# Editing a nanobody against a BrnT family toxin

Our target was a bacterial toxin of the BrnT family, possibly a single domain of the full protein. The site was a patchwork of strands and loops with a little helix, mixing aromatic and aliphatic side chains with acidic ones.

Here is the target: MFYEWDDSKAQVNAIKHGVEFKKIGQFDWDTAVVDLDHRKDFVESRYIAAGYIKDRLHIAVFTIRDENVSLIGLLKANSREIKRYEKKT

And here is the starting nanobody: QVQLVESGGGLVQAGGTLKLSCAASGSISNVLTEAWYRQAPGKQRELVASIIPGRIIEYADSVKGRFTISKDNAENTLYLRMNSLKPEDTAVYYCKAIATRGDDRYIYWGQGTQVTVSS

Modelled complex:
Amino acid sequence: MFYEWDDSKAQVNAIKHGVEFKKIGQFDWDTAVVDLDHRKDFVESRYIAAGYIKDRLHIAVFTIRDENVSLIGLLKANSREIKRYEKKT
Amino acid sequence: QVQLVESGGGLVQAGGTLKLSCAASGSISNVLTEAWYRQAPGKQRELVASIIPGRIIEYADSVKGRFTISKDNAENTLYLRMNSLKPEDTAVYYCKAIATRGDDRYIYWGQGTQVTVSS
């Protein structure tokens, strides 16, 4: 299994953002834009990816552990994030 | 099956430069990570440099400032430019790609190219 997550975090994310973590399996990495999450105090590097699930741009927050994606957050991109993505692509 | 093929290795004197190339025999979709690894005789294979989508680049401490990883998307070729080579860089160099399809991970390795740095 390539994707992993904490079930309690997945539950919180679904309530807060209306997106189930299992949708990450449909994330298009070929056209994704990935940046480092520069927020302070992370023991390990966190990444923020903008990428499509079907026809809708999403934001995934994750770490990489043992070559697996450890998902922390998944939400639909807002208009500002969409504009930022379009400038980079 | 798609295969990764490395080229550009060889014998070089210390202080020299080499540029390694890695080409895929076909297209690989949904690639998350592309990387160079190396394995010296009697040692474990170790990460040298990696690229994550969005051009996030990581280097092993031992090669920072000397090696540069890059990707030519038009030629679908991964590069490793190695400057200021040292005898300690002597190893077989491998390229690696990690792709995903659904929840499944697909790992592609090249066969390796020998780099020998003489003192």

Residues are numbered sequentially along each chain, with no antibody numbering scheme. All the structures and outcomes you will meet were computed, and none was measured.

At the outset, the binder's CDR1 lay against the target's Phe2, Trp29 and Asp30. CDR2 covered the strand residues Val34 to Leu36 and Tyr47, while CDR3 reached Phe2 and the stretch from Asp66 to Asn68. In each round, a script edited the best design so far, which I'll call the current lead.

## Round 1: Ile56 to Ser

We began in CDR2, where the binder's Ile56 rested on the target's Val34, Asp35, Leu36 and Tyr47. It became Ser, and the predicted call was far worse.

The variant could not be placed reliably on the target. A small polar serine probably left this largely hydrophobic patch uncovered. The starting design remained the current lead.

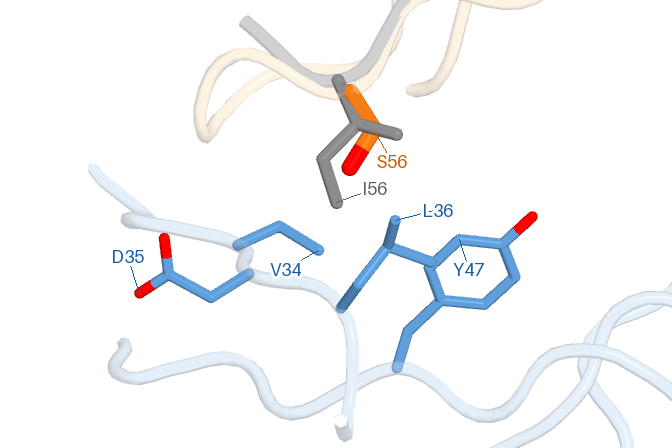
Ile56 to Ser is overlaid on the earlier pose near Val34, Leu36 and Tyr47, with the old side chain gray, the new one orange and target residues blue. Here and below, any dashes link polar atoms that lie close in one sampled model; the text follows the consensus of the predictions, so the two can differ.

## Round 2: Leu32 to Asn and Ile52 to Gln

The binder's Leu32, in CDR1, touched the target's Phe2 and Trp29, and its Ile52, in CDR2, touched Val34 and Tyr47. They became Asn and Gln, respectively. As a result, much of the predicted affinity was lost.

Again, no trustworthy pose emerged. Burying amides against greasy surfaces is costly, which may explain it, though we cannot divide the blame. Neither edit was kept.

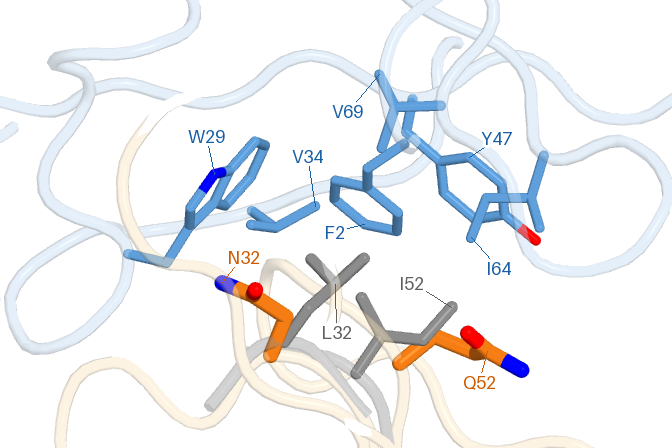
Leu32 to Asn and Ile52 to Gln are overlaid on the earlier pose near the target's Phe2, Trp29, Val34 and Tyr47.

## Round 3: Pro53 to Ala

Pro53, in CDR2, only grazed the target's Trp29, Ala32 and Val34. With Ala there, the modelled grip was tighter than before.

Ala53 settled against Val34, although the binder's Ile52 lost that contact. Removing the proline ring may have let the loop seat itself more comfortably. This became the current lead.

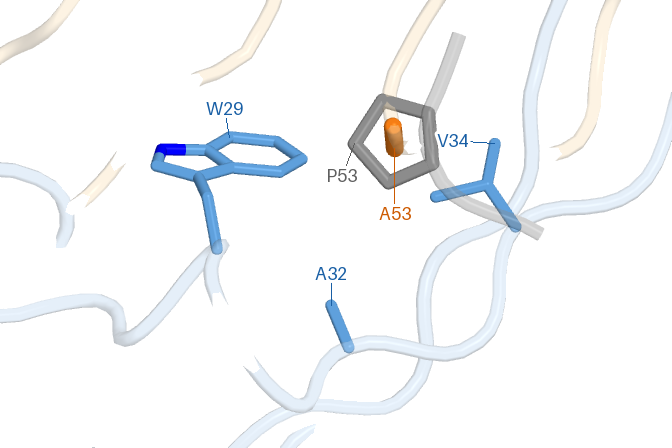
Pro53 to Ala is shown with the target's Trp29, Ala32 and Val34.

## Round 4: Ile56 to Leu

We returned to Ile56, on the target's Val34, Asp35, Leu36 and Tyr47, and tried Leu. This variant was predicted to engage the target more strongly than the current lead did.

Leu56 touched the same residues. Nearby, the binder's Ile52 regained Val34 and its Glu58 leaned on Tyr47, though hydrogen bonds from Asn30 and Tyr37 disappeared. Unlike serine, leucine preserved the hydrophobic bulk, and its different branching perhaps fitted better. The edit was carried forward.

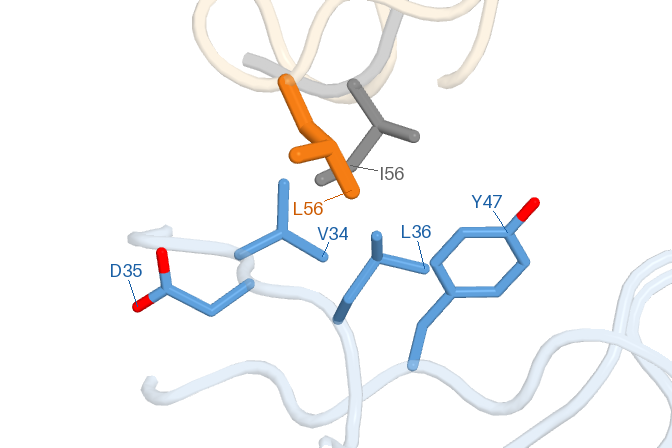
Ile56 to Leu is shown with the target's Val34, Asp35, Leu36 and Tyr47.

## Round 5: Leu32 to Met and Glu58 to Arg

Leu32 now touched the target's Phe2, Trp29 and Ile64, while CDR2's Glu58 lay against Tyr47 and hydrogen-bonded to it. They became Met and Arg. The computed verdict was far worse.

Met32 reached farther, adding Phe62 and Val69, but Arg58 merely skimmed Tyr47 and its neighbours. The lost hydrogen bond was a plausible cause, although the pairing left that unproven. Both edits were dropped.

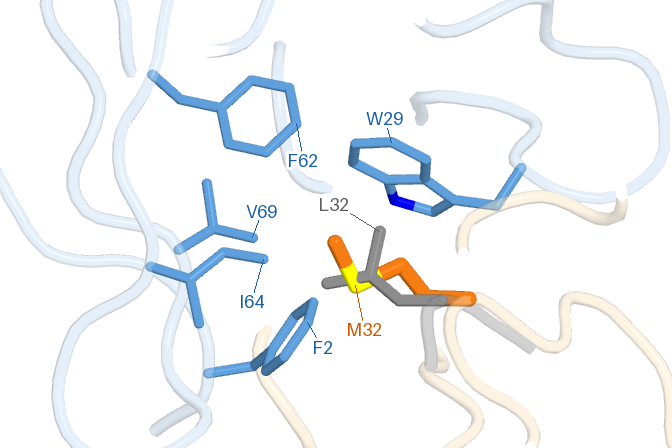
Leu32 to Met is shown with the target's Phe2, Trp29, Phe62, Ile64 and Val69.

## Round 6: Ile98 to Ala

In CDR3, Ile98 sat against the target's Phe2 and Glu67. When it was shortened to Ala, predicted affinity fell.

Ala98 made no lasting contact, and the binder's Arg105 stopped resting on Glu67. The larger side chain had probably filled space that a methyl group could not. We kept isoleucine.

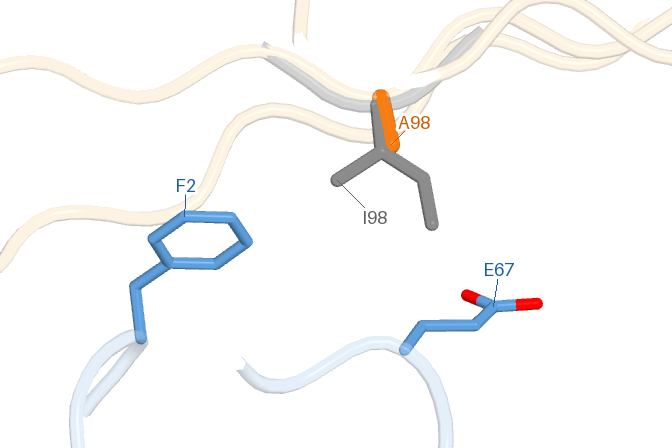
Ile98 to Ala is shown with the target's Phe2 and Glu67.

## Round 7: Glu58 to Ser

Next, Glu58, the binder's hydrogen-bonding partner for the target's Tyr47, was changed on its own to Ser. The modelled grip was much looser than before.

Ser58 had no stable partner, and the binder's Ile52 and Leu56 lost Val34 and Leu36, respectively. Together with the arginine result, this suggested that glutamate's reach and ability to accept a hydrogen bond steadied CDR2. Glu58 stayed.

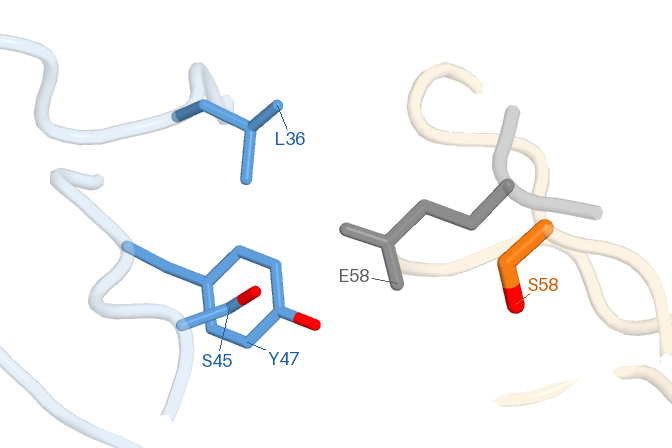
Glu58 to Ser is shown with the target's Leu36, Ser45 and Tyr47.

## Round 8: Ile107 to Tyr

Ile107, in CDR3, leaned on the target's Glu67 and was replaced by Tyr. The variant was predicted to engage the target far less strongly than the current lead did.

Tyr107 kept that contact and added a hydrogen bond to Glu67. However, the binder's Ile52, Lys96 and Ile98 all lost some packing. The ring may have crowded the interface, so notice that an extra hydrogen bond guaranteed nothing. The edit was discarded.

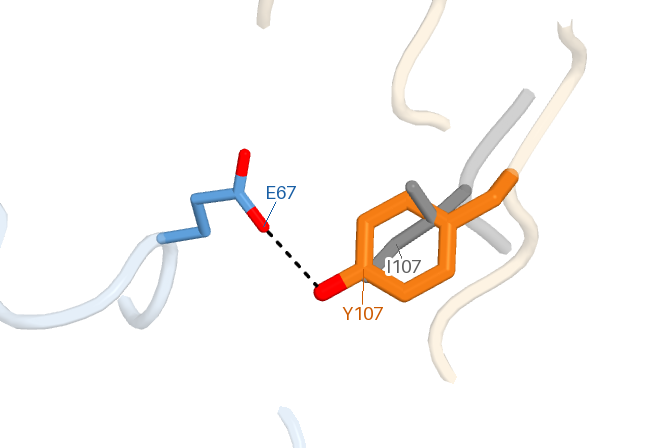
Ile107 to Tyr is shown with the target's Glu67.

## Round 9: Arg105 to Lys

CDR3's Arg105 touched the target's Phe2 and Glu67, and hydrogen-bonded to Asn68 and the backbone of Asp66. It became Lys, and the predicted call was better.

Lys105 retained only Phe2 and Asn68, but the binder's Asp103 gained hydrogen bonds to the backbone of Phe2 and Tyr3. A slimmer positive side chain may have let the loop settle against the target's N-terminus. This became the current lead.

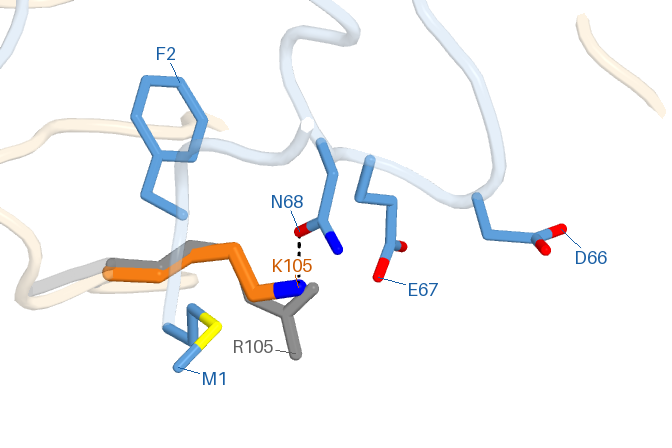
Arg105 to Lys is shown with the target's Phe2, Asp66, Glu67 and Asn68.

## Round 10: Lys96 to Gly and Lys105 to Arg

CDR3's Lys96 formed a salt bridge with the target's Glu67, while Lys105 held Phe2 and Asn68. The first became Gly and the second returned to Arg. Predicted affinity dropped sharply as a result.

Gly96 offered no steady contact. Arg105 kept lysine's partners, but Asp103's recently gained hydrogen bonds vanished. Arginine had already been the weaker choice, and losing the salt bridge probably compounded that. Both lysines stayed.

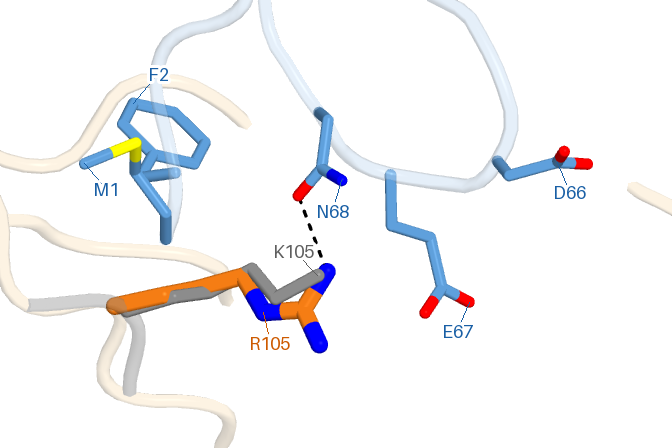
Lys105 to Arg is shown with the target's Phe2, Asp66, Glu67 and Asn68.

## Round 11: Ser29 to Gly

The binder's Ser29, in CDR1, only brushed the target's Asp30. With Gly in its place, the computed grip was far looser than before.

No dependable pose was found, and so faint a contact does not explain that. Perhaps glycine made CDR1 too flexible. Serine was retained.

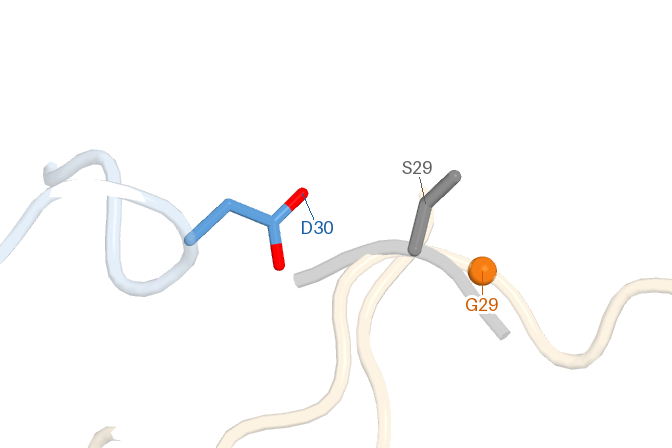
Ser29 to Gly is overlaid on the earlier pose near the target's Asp30.

## Round 12: Leu32 to Ile and Ala53 to Tyr

Leu32, against the target's Phe2 and Trp29, became Ile, while Ala53, against Val34, became Tyr. In the model, this variant engaged the target much less strongly than the current lead did.

Ile32 kept the same partners, and Tyr53 spread across Trp29, Val34, Phe62 and Ile64. Meanwhile, the binder's Ile52 lost Tyr47 and its Val31 lost a backbone hydrogen bond to Asp30. The tyrosine may have wedged the loops out of place, though isoleucine's branching could also have mattered. Neither edit was kept.

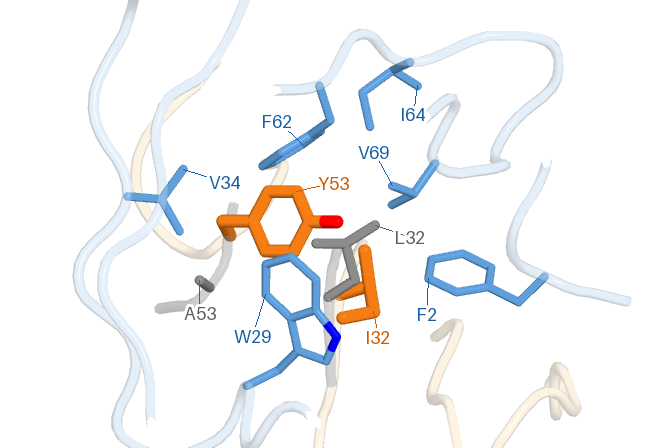
Leu32 to Ile and Ala53 to Tyr are shown with the target's Phe2, Trp29, Val34, Phe62 and Ile64.

## Round 13: Lys105 to Ile

Lys105, lying on the target's Phe2 and hydrogen-bonding to Asn68, was changed to Ile. The predicted verdict was far worse.

The modelled pose became too uncertain to read. Lysine and arginine both offered a long chain with a positive, hydrogen-bonding tip, which isoleucine lacked and this acidic loop probably favored. Lys105 remained.

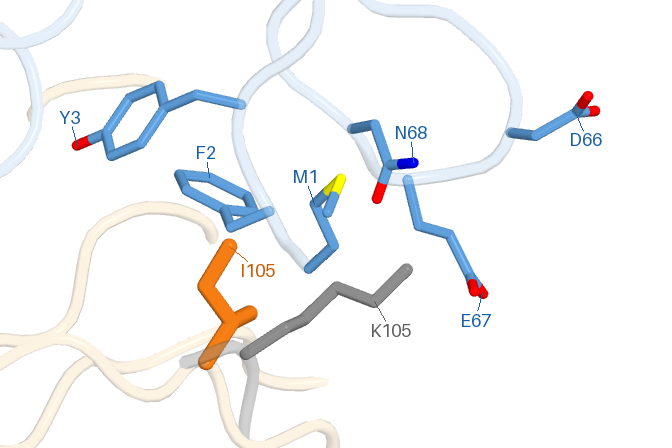
Lys105 to Ile is overlaid on the earlier pose near the target's Phe2, Asp66, Glu67 and Asn68.

## Round 14: Leu32 to Phe and Gly102 to Trp

Leu32 touched the target's Phe2 and Trp29, while CDR3's Gly102 lightly met Tyr3 and Gly25. They became Phe and Trp. As a result, predicted affinity was gained.

Phe32 added Phe62, Ile64 and Val69 to leucine's partners. Trp102 lay on Gln26 and made a backbone-to-backbone hydrogen bond with Gly25. Either could have helped by burying more surface, but methionine at 32 had reached the same residues in a losing pair, so reach alone proved little. Both edits entered the current lead.

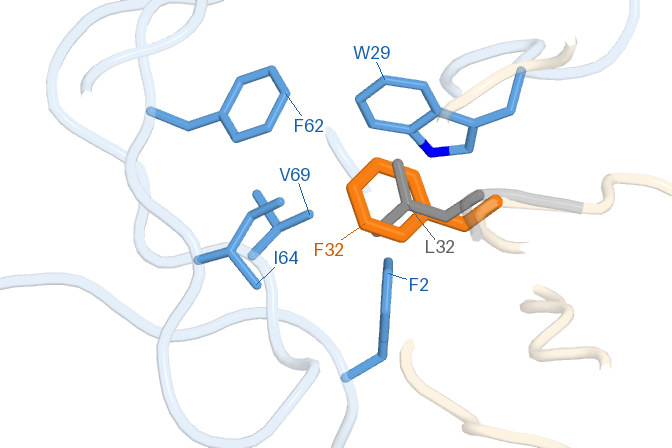
Leu32 to Phe is shown with the target's Phe2, Trp29, Phe62, Ile64 and Val69.

## Round 15: Asn30 to Leu

CDR1's Asn30 rested on the target's Trp29, hydrogen-bonded to the backbone of Phe27 and Trp29, and bonded to Asp30 through its own backbone. With Leu there, the modelled grip was much looser than before.

Leu30 kept the Asp30 bond and touched Asp28, but had no amide to offer the target's backbone. The binder's Trp102 and Lys105 also lost hydrogen bonds. Asparagine had probably anchored the loop, and it stayed.

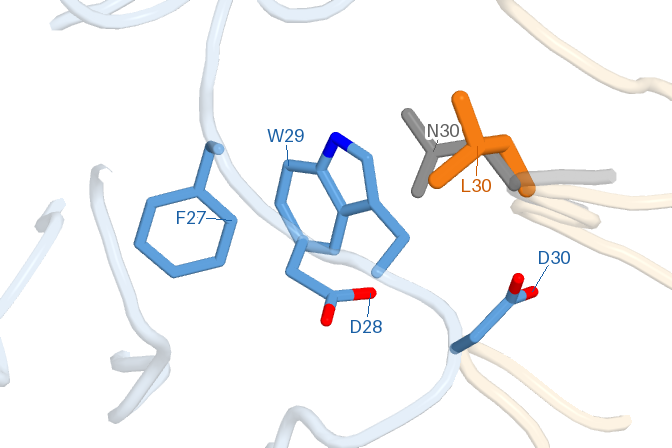
Asn30 to Leu is shown with the target's Phe27, Asp28, Trp29 and Asp30.

## Round 16: Arg55 to Asn

CDR2's Arg55 lay on the target's Val33 and hydrogen-bonded to the backbone of Lys88. Changed to Asn, it gave a variant predicted to engage the target about as strongly as the current lead did.

Asn55 kept Val33 and bonded instead to the backbone of Ala32 and Val34, apparently an even trade. The current lead stood.

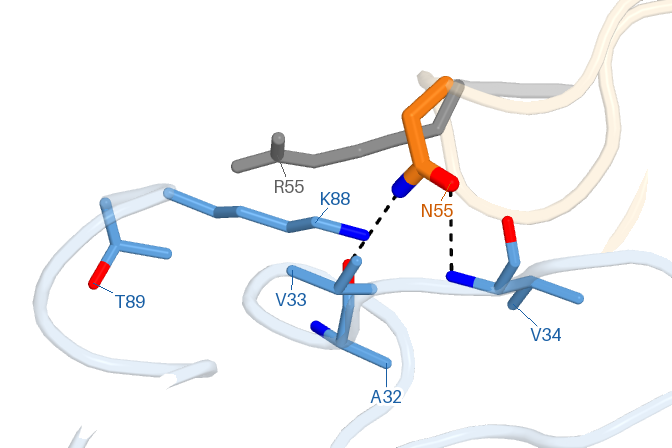
Arg55 to Asn is shown with the target's Ala32, Val33, Val34 and Lys88.

## Round 17: Asp103 to Phe

CDR3's Asp103 touched the target's Met1, paired backbones with Phe2, and hydrogen-bonded through its side chain to the backbone of Phe2 and Tyr3. It became Phe, and the computed call was essentially no difference.

Phe103 kept the backbone pairing and spread over Met1, Tyr3, Trp5, Lys22 and Gly25. That packing plausibly offset the lost side-chain hydrogen bonds. The edit was not adopted.

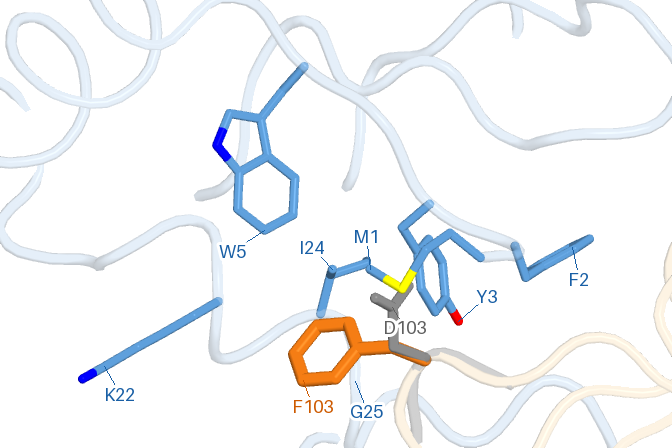
Asp103 to Phe is shown with the target's Met1, Phe2, Tyr3, Trp5, Lys22 and Gly25.

## What this target wants from a binder

The best design came from round 14 and carried Leu32 to Phe, Pro53 to Ala, Ile56 to Leu, Gly102 to Trp and Arg105 to Lys. Its interface was modelled with confidence, and its predicted binding was far better than the starting design's.

Here is its sequence: QVQLVESGGGLVQAGGTLKLSCAASGSISNVFTEAWYRQAPGKQRELVASIIAGRLIEYADSVKGRFTISKDNAENTLYLRMNSLKPEDTAVYYCKAIATRWDDKYIYWGQGTQVTVSS

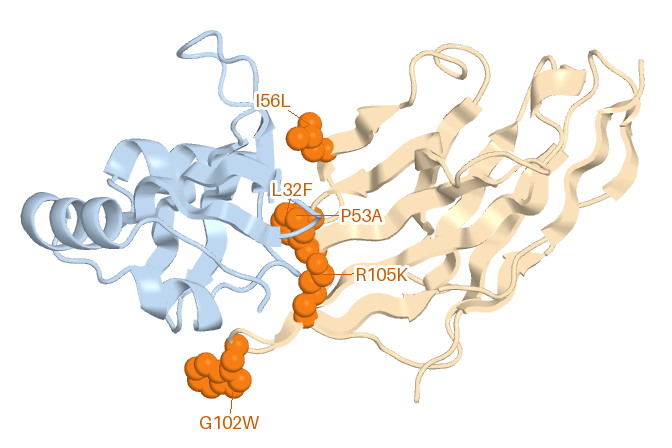
The final complex is shown with the target pale blue, the binder pale orange and the side chains that differ from the start as orange spheres.

The predictions favored hydrophobic cover in two places. Over the target's Val34 and Tyr47, that meant the binder's Ile52 and Leu56, with a small Ala53 alongside. Around the target's Phe2 and Trp29, it meant Phe32 and Ile98. Phe32 and Trp102 were supported only as a pair.

They also favored well-placed polar groups: the binder's Asn30 against the target's backbone, Glu58 on Tyr47, and Lys105 on Asn68, probably helped by Lys96 on Glu67. Positions 55 and 103 each tolerated a different chemistry that brought replacement contacts.

What the predictions argued against was shrinking or making polar the hydrophobic contacts, removing those polar anchors, and putting glycine at 29 or tyrosine at 107, and possibly at 53. New contacts were a poor guide when established ones were lost along the way.